The target is CcdB, a toxin from Enterobacteriaceae that poisons DNA gyrase.

Target sequence: MEQYCAYENTGSGKKVFPYLINLQHPVANVLKHILVAPVIEQNQLPDTQPPTKICPVITIAGQTYIVMTHMMAGLPQKELGKRVADLTADRAALRDAIAFLINGY

The site combines a loop running from Asn9 to Gly13, a hydrophobic patch including Phe17, Leu20, Pro38, Met71 and Leu75, and polar residues such as Gln44 and Glu79. The binder is an antibody Fv, initially without a reliable pose.

Starting design: VH: EVQLVQSGAEVKKPGSSVKVSCKASGGTFSNYYISWVRQAPGQGLEWMGVIIDILNITNYAQKFQGRVTITADESTSTAYMELSSLRSEDTAVYYCARKNLFVKTEISWGQGTLVTVSS VL: NFMLTQPHSVSESPGKTVTISCTRSSGDIKKDDNQWYQQRPGSAPTTVIYENDKRSSGVPDRFSGSIDSSSNSASLTISGLKTEDEADYYCQSSGTFLTGAVFGGGTKLTVL

Backbone model:
């Protein structure tokens, strides 16, 4: 499982959260669980949106998604679906969102 | 061990409201959706609505729109379903059900709450 | 926006095999996940099959689920029928978040 790549959500929430982003550094892959953040289309959220610094905007296959960083979850690696996107170009935004969520800056 | 424990049976008069609770005894509502389903005597299962609490998102079946309110209290791991303007045809067993948003798991069901609407 | 149709009842002898059908009226059955629930009288439903073909914990391997795109249907197959299998069985398809879950009308299985 590659860090900062998007994978299909195979769980029951896949219609709301179609993809999960692997946030976990490969050094920790021995744990057999990975830390992921779900993504959601902007039109699925209520009128008030989360701050973009915490929940960055990304593009997967021409569609815009919001990364719900505060919904991070540990999942067994085998529960992830197919890899659908490489988001390493968004690494800085994703890393900064995690840092801001945990540390406040 | 995760169990969904619902509030006890209720007898209500027509025109009143009922609020049924559903508590998760070994988990949280994070990363789950909670649905409410009812079953009238001798009838099949009928979906009423769903909540995804962390997003503050609800969706109700059109039949119940305007009469049903589904809420959750994450601090107590408890979801609620309130049905107003009760009629005799609302007599049913009301079930909550919970499923993980991200992992392929089975649905967890509550034990059911009988609501009887009679004059 | 679709309906699931099940037979009202089916019956079969102990030791035999029964298949309960669940036909979807519109849209491809493969696009959604399909579940099967067992309900005995006076009890809450319990999951038998989830995600089309996965058995729930504690469910014997004589229960199996499948889908068929050509007939646009899901099926629950119970082999080696036992009298304890006598129950109501419901199929359910996961709709979109906005449309919610869709249930079939239920099938009463009688083991004679």
């Amino acid at each position: 499982m590659e860090q900062y790549c998007a994978y299909e959500n195979t769980g029951s929430g896949k219609k709301v959260f179609p993809y999960l982003i692997n946030l976990q550094h490969p050094v920790a892959n021995v744990l057999k669980h990975i830390l992921v953040a779900p993504v959601i289309e902007q039109n699925q959220l209520p009128d008030t949106q989360p701050p973009t610094k915490i929940c960055p905007v990304i593009t997967i296959a021409g569609q815009t998604y919001i990364v719900m960083t505060h919904m991070m979850a540990g999942l067994p690696q085998k529960e992830l679906g197919k890899r659908v996107a490489d988001l390493t170009a968004d690494r800085a935004a994703l890393r900064d969102a995690i840092a801001f969520l945990i540390n406040g800056y | 061990e995760v169990q969904l424990v619902q509030s006890g049976a209720e007898v209500k008069k027509p025109g009143s409201s009922v609020k049924v609770s559903c508590k998760a005894s070994g988990g949280t509502f994070s990363n789950y959706y909670i649905s409410w389903v009812r079953q009238a005597p001798g009838q099949g299962l009928e979906w009423m609505g769903v909540i995804i609490d962390i997003l503050n998102i609800t969706n109700y079946a059109q039949k119940f729109q305007g009469r049903v309110t589904i809420t959750a209290d994450e601090s107590t791991s408890t979801a609620y379903m309130e049905l107003s303007s009760l009629r005799s045809e609302d007599t049913a067993v009301y079930y909550c059900a919970r499923k993980n948003l991200f992992v392929k798991t089975e649905i967890s069901w509550g034990q059911g709450t009988l609501v009887t609407v009679s004059s | 926006n679709f309906m699931l149709t099940q037979p009202h009842s089916v019956s079969e002898s102990p030791g035999k095999t029964v298949t309960i059908s669940c036909t979807r009226s519109s849209g491809d059955i493969k696009k959604d996940d399909n579940q099967w629930y067992q309900q005995r009288p006076g009890s809450a439903p319990t999951t038998v099959i989830y995600e089309n073909d996965k058995r729930s914990s504690g469910v014997p391997d004589r229960f199996s689920g499948s889908i068929d795109s050509s007939s646009n249907s899901a099926s629950l197959t119970i082999s080696g029928l036992k009298t304890e299998d006598e129950a109501d069985y419901y199929c359910q398809s996961s709709g979109t978040f906005l449309t919610g879950a869709v249930f079939g009308g239920g099938t009463k299985l009688t083991v004679l």

H: and L: mark the binder's heavy and light chains, each numbered sequentially; target residues have no prefix. All complexes are modelled, and all binding outcomes are predictions drawn from them, not measurements.

## Mutant 1

H:Asn100Ser with H:Phe102Leu probably impairs binding, according to the prediction. Both CDR-H3 side chains shrink, and one loses its aromatic ring. Neither version docks convincingly, so contacts offer no explanation. The starting design remains the incumbent.

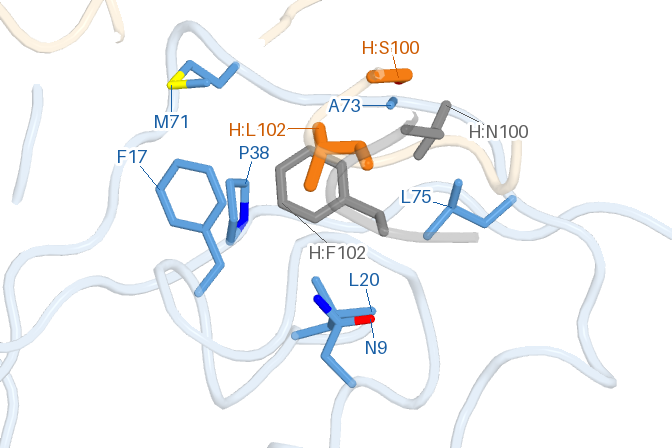
H:Asn100Ser and H:Phe102Leu, with old side chains in gray, new ones in orange and target residues, including Phe17, Pro38 and Leu75, in blue. Only one of the repeated predictions is pictured each time, with dashes for its possible hydrogen bonds; the text counts only contacts that most of the models share.

## Mutant 2

The binder with L:Gly95Tyr is a weaker predicted hit than the incumbent. Replacing flexible glycine with a bulky residue may restrict CDR-L3, but there is no dependable pose to confirm this.

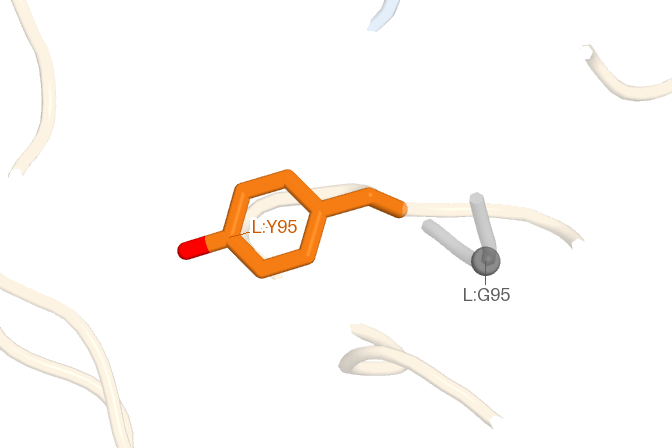
L:Gly95Tyr, with the old binder laid onto the new pose and no target residue close enough to draw.

## Mutant 3

Due to H:Lys104Arg, the modelled interaction is undermined. This CDR-H3 position stays positive, exchanging an amine for a guanidinium group. With both placements uncertain, the cause is unclear.

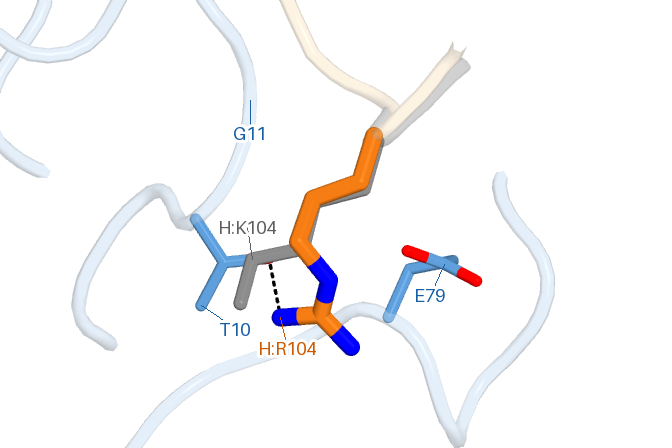
H:Lys104Arg beside target Thr10, Gly11 and Glu79.

## Mutant 4

L:Ser94Met is expected to impair binding. A small hydroxyl side chain in CDR-L3 becomes long and hydrophobic, and there is still no settled interface to interpret.

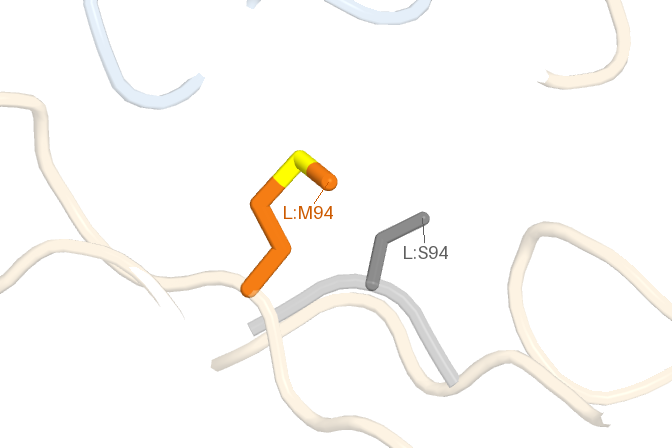
L:Ser94Met, with no target residue near enough to show.

## Mutant 5

The binder with H:Val103Met is a stronger predicted hit than the incumbent. A credible pose emerges, with this CDR-H3 methionine against Leu75 and Glu79. Longer and more flexible than branched valine, it plausibly reaches a surface that valine cannot. This mutant becomes the incumbent.

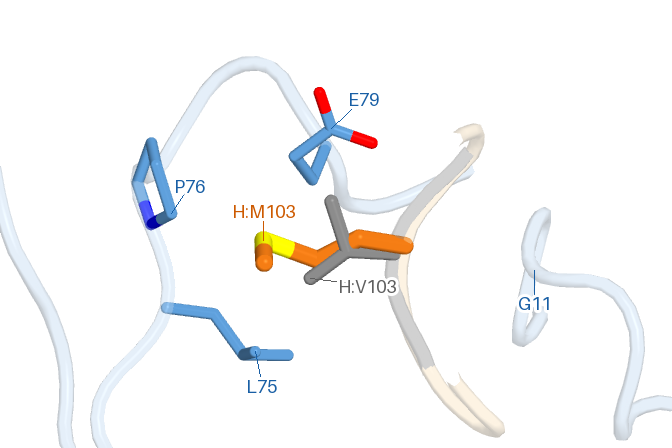
H:Val103Met with target Leu75, Pro76 and Glu79.

## Mutant 6

Due to H:Leu101Asn, the predicted interaction is severely undermined. The CDR-H3 leucine rests against Gly13 and Phe17, while its backbone hydrogen-bonds to Asn9 and the Gly13 backbone. With asparagine, similar in size but polar, the pose becomes unreliable. Hydrophobic packing may be what holds this stretch in place.

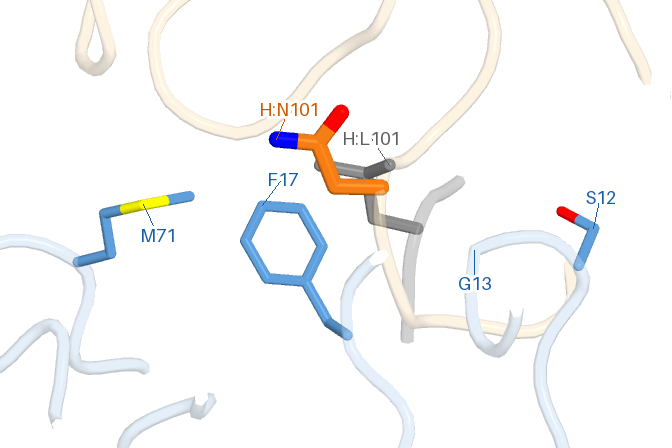
H:Leu101Asn among target Gly13, Phe17 and Met71.

## Mutant 7

H:Asn100His with H:Phe102Tyr is predicted to improve binding. Tyrosine keeps phenylalanine's contacts with Phe17, Leu20 and Pro38, trades Leu75 for Met71, and adds hydrogen bonds to the backbone of Met71 and Ala73. Histidine only grazes Ala73, whereas the asparagine's backbone bonded to Ser12.

Elsewhere, H:Lys104 gains a hydrogen bond to Thr10 and packing on Gly11 and Glu79. H:Ile52 leaves Val16, H:Leu55 leaves Met71, and H:Leu101 loses its bond to Asn9. The tyrosine hydroxyl is a plausible source of the gain, but the mutations' effects cannot be separated. Both are carried forward.

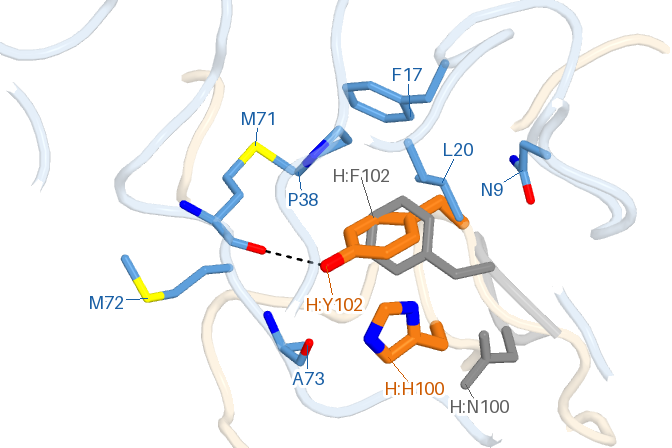
H:Asn100His and H:Phe102Tyr with target Phe17, Leu20, Pro38, Met71 and Ala73.

## Mutant 8

The binder with H:Tyr102Val and L:Lys31Trp is a far weaker predicted hit. Valine has neither the ring that fills the hydrophobic patch nor the hydroxyl. In CDR-L1, bulky tryptophan replaces a lysine whose backbone bonds to Lys15. The complex loses its defined arrangement, and either mutation could be responsible.

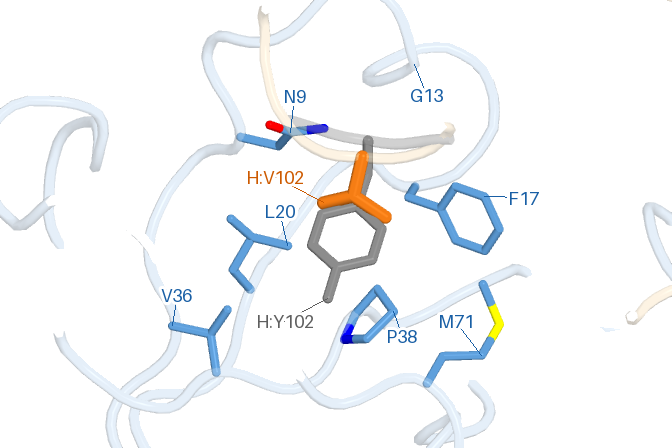
H:Tyr102Val laid onto the earlier pose, among target Phe17, Leu20, Pro38 and Met71.

## Mutant 9

Due to H:Leu101Trp, the computed interaction is greatly undermined. In the incumbent, leucine lies against Met71; with tryptophan, no trustworthy pose remains. The indole may be too large, suggesting that hydrophobicity alone is insufficient here.

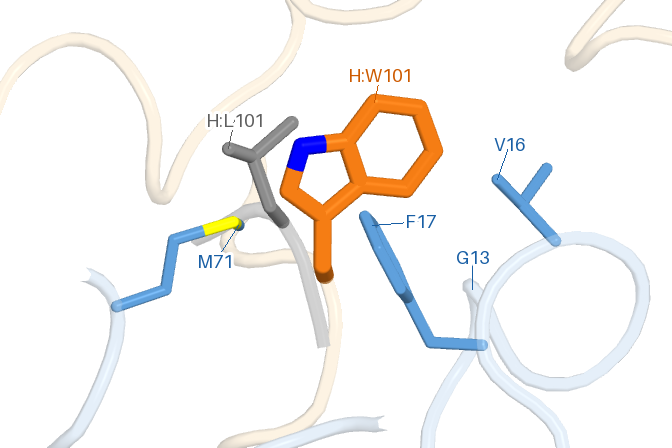
H:Leu101Trp near target Val16, Phe17 and Met71.

## Mutant 10

H:Asn31His with H:Tyr102Leu is expected to impair binding. In CDR-H1, asparagine only brushes Met71, Met72 and Ala73, whereas histidine bonds to the Met71 backbone and touches Ala73. Leucine contacts Pro38 and Leu75, giving up tyrosine's hydrogen bonds and broader packing.

H:Leu101 regains Phe17 and its backbone bonds to Asn9 and Gly13, but H:Lys104 loses its Thr10 bond and its contacts with Gly11 and Glu79. The gains apparently fail to cover the losses, and neither mutation is kept.

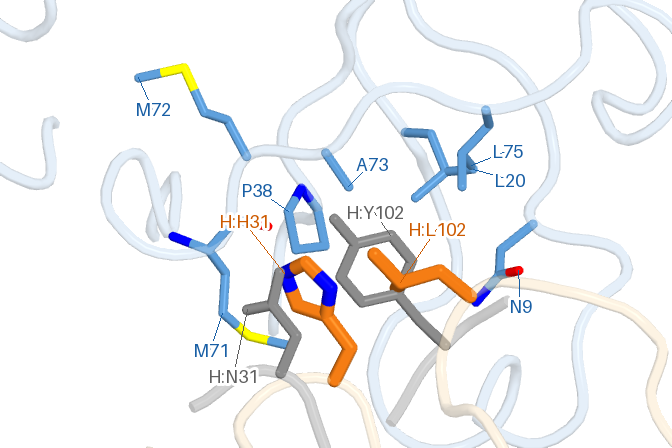
H:Asn31His and H:Tyr102Leu with target Pro38, Met71, Ala73 and Leu75.

## Mutant 11

The binder with L:Thr96Ile is predicted to be a comparable hit to the incumbent. Either CDR-L3 side chain sits against Lys15 and Val16, so threonine's hydroxyl seems dispensable. H:Lys104 loses its hydrogen bond to Thr10 at no evident net cost. The incumbent stays.

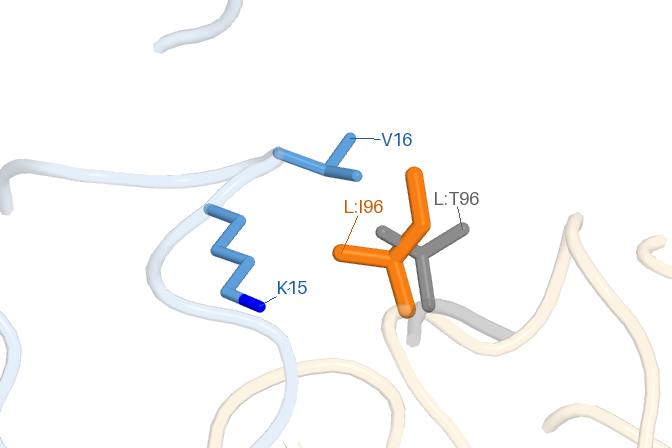
L:Thr96Ile beside target Lys15 and Val16.

## Mutant 12

Due to H:His100Leu and L:Lys31Tyr together, the modelled interaction is badly undermined. The incumbent's contacts here are modest: histidine skims Ala73, and the lysine backbone bonds to Lys15. They do not explain why the mutant no longer docks reliably; either replacement might alter loop shape.

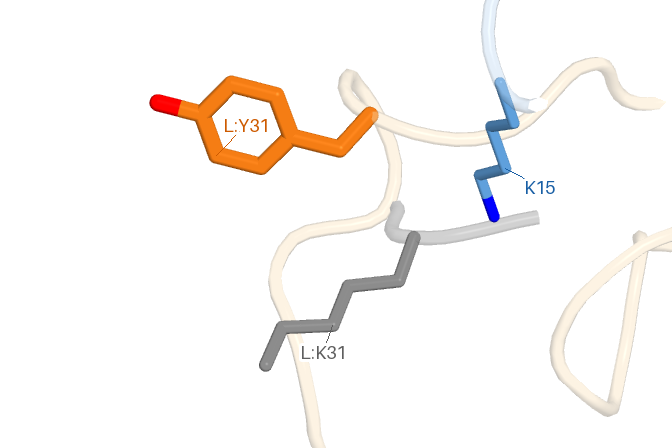
L:Lys31Tyr next to target Lys15.

## Mutant 13

H:Lys104Arg probably improves binding in this modelled complex. Lysine bonds to Thr10 and touches Thr10, Gly11 and Glu79. Arginine concentrates on Thr10, adding a bond to its backbone, plausibly because guanidinium offers several donors. The same mutation hurt in the starting design, so its benefit may require an already seated CDR-H3. It joins the incumbent.

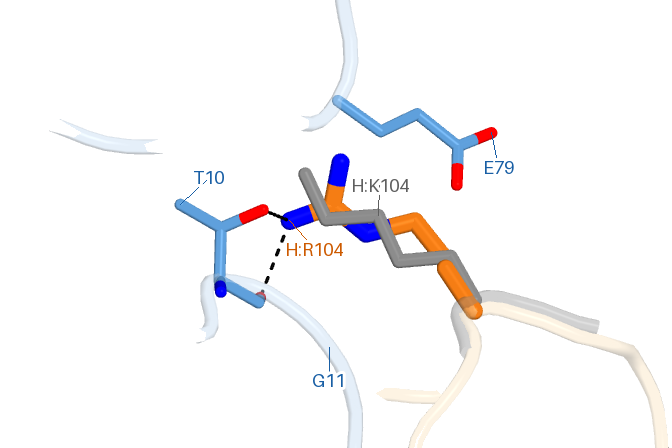
H:Lys104Arg with target Thr10, Gly11 and Glu79.

## Mutant 14

The binder with H:Leu101Phe and H:Tyr102His is a much weaker predicted hit. Phenylalanine may crowd the spot where leucine meets Met71. Histidine, shorter and more polar than tyrosine, may fail to span the hydrophobic patch and reach the Met71 and Ala73 backbone. The pose becomes uncertain, with neither mutation isolated.

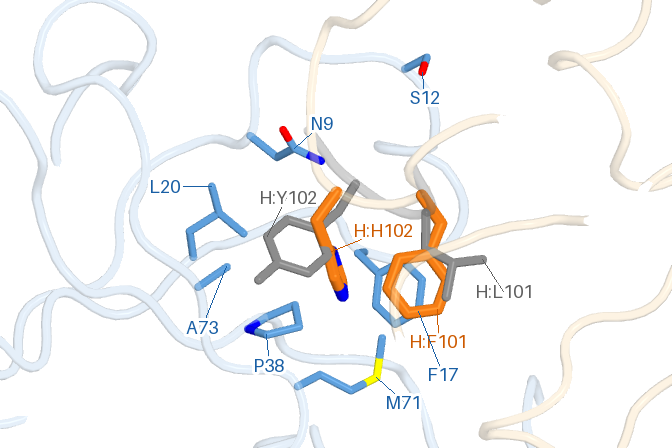
H:Leu101Phe and H:Tyr102His laid onto the earlier pose, near target Phe17, Pro38, Met71 and Ala73.

## Mutant 15

Due to H:Tyr33Glu, the predicted interaction is sharply undermined. This CDR-H1 tyrosine has no persistent target contact, yet glutamate leaves the binder without a clear placement. Direct contacts do not explain this; the ring may support neighbouring loops, or the charge may be poorly tolerated.

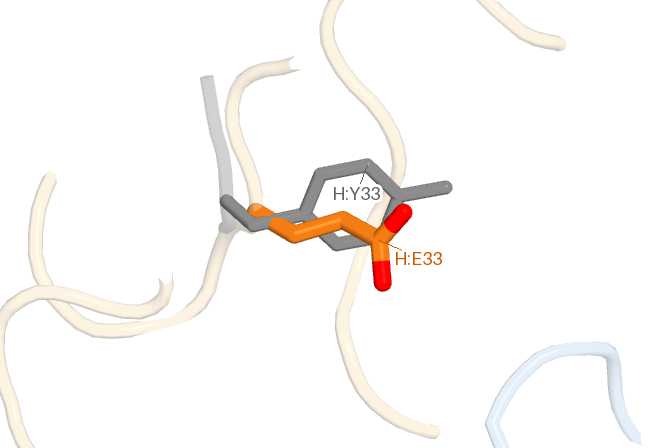
H:Tyr33Glu, with no target residue within drawing range.

## Mutant 16

H:Ile57Arg is predicted to improve binding. In CDR-H2, isoleucine leans on Pro46, whereas arginine hydrogen-bonds to the side chain and backbone of Gln44. H:Asn56 takes over the Pro46 contact, while L:Glu51 loses a hydrogen bond to Ser12. The long polar side chain seems to add an anchor without leaving Pro46 uncovered. The mutation is kept.

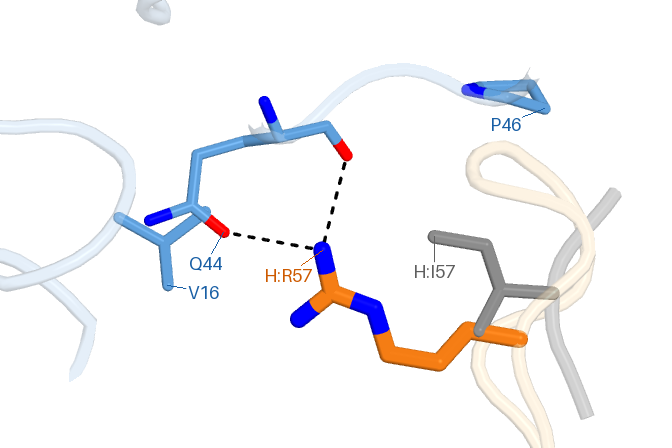
H:Ile57Arg with target Val16, Gln44 and Pro46.

## Mutant 17

The binder with H:Asn31His is a weaker predicted hit than the incumbent. Both residues lie against Met71, and the backbone bond histidine made in mutant 10 is absent. The contacts give no reason for the decline. Asparagine stays.

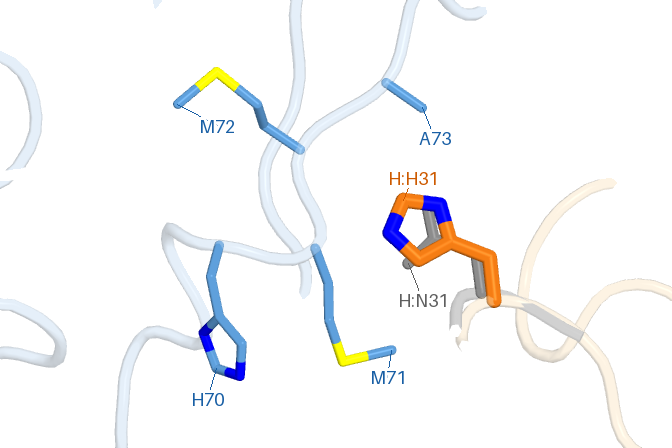
H:Asn31His beside target His70, Met71, Met72 and Ala73.

## What the predictions favor

The best design is mutant 16, carrying H:Asn100His, H:Phe102Tyr, H:Val103Met, H:Lys104Arg and H:Ile57Arg. It has a well-defined modelled interface and is predicted to bind far better than the start.

Final design: VH: EVQLVQSGAEVKKPGSSVKVSCKASGGTFSNYYISWVRQAPGQGLEWMGVIIDILNRTNYAQKFQGRVTITADESTSTAYMELSSLRSEDTAVYYCARKHLYMRTEISWGQGTLVTVSS VL: NFMLTQPHSVSESPGKTVTISCTRSSGDIKKDDNQWYQQRPGSAPTTVIYENDKRSSGVPDRFSGSIDSSSNSASLTISGLKTEDEADYYCQSSGTFLTGAVFGGGTKLTVL

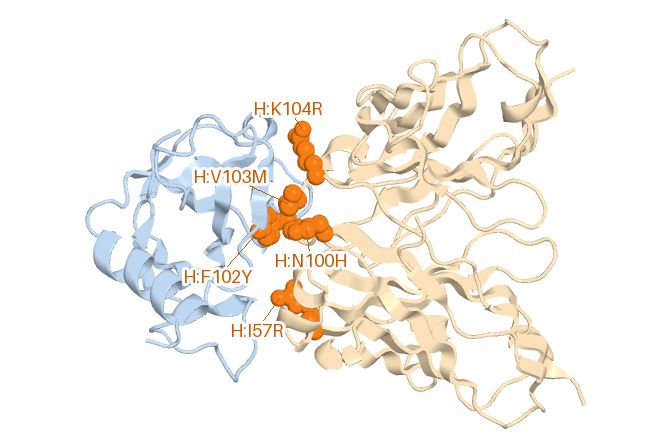
The final complex, with the target pale blue, the binder pale orange and side chains that differ from the start as orange spheres.

The predictions favor an interface centred on CDR-H3. H:Tyr102, introduced together with H:His100, supplies a ring for Phe17, Leu20, Pro38 and Met71, and a hydroxyl for the adjacent target backbone. It is flanked by medium-sized, aliphatic H:Leu101 on Met71 and flexible, hydrophobic H:Met103 on Leu75.

Around that core, long hydrogen-bond donors are favored: H:Arg104 for Thr10, once the pose is established, and H:Arg57 for Gln44. Further packing comes from H:Ile54 on Met71, H:Leu55 on Ile40, and L:Phe97 on Val16 and Phe17, though these positions are untested.

The predictions argue against asparagine or tryptophan at H:101, glutamate at H:33 and histidine at H:31. Every mutant replacing H:Tyr102, H:His100 or L:Lys31 also fares worse, though always with a second mutation present. L:Ser94Met and L:Gly95Tyr are disfavored in the starting design, the only setting in which they are tried.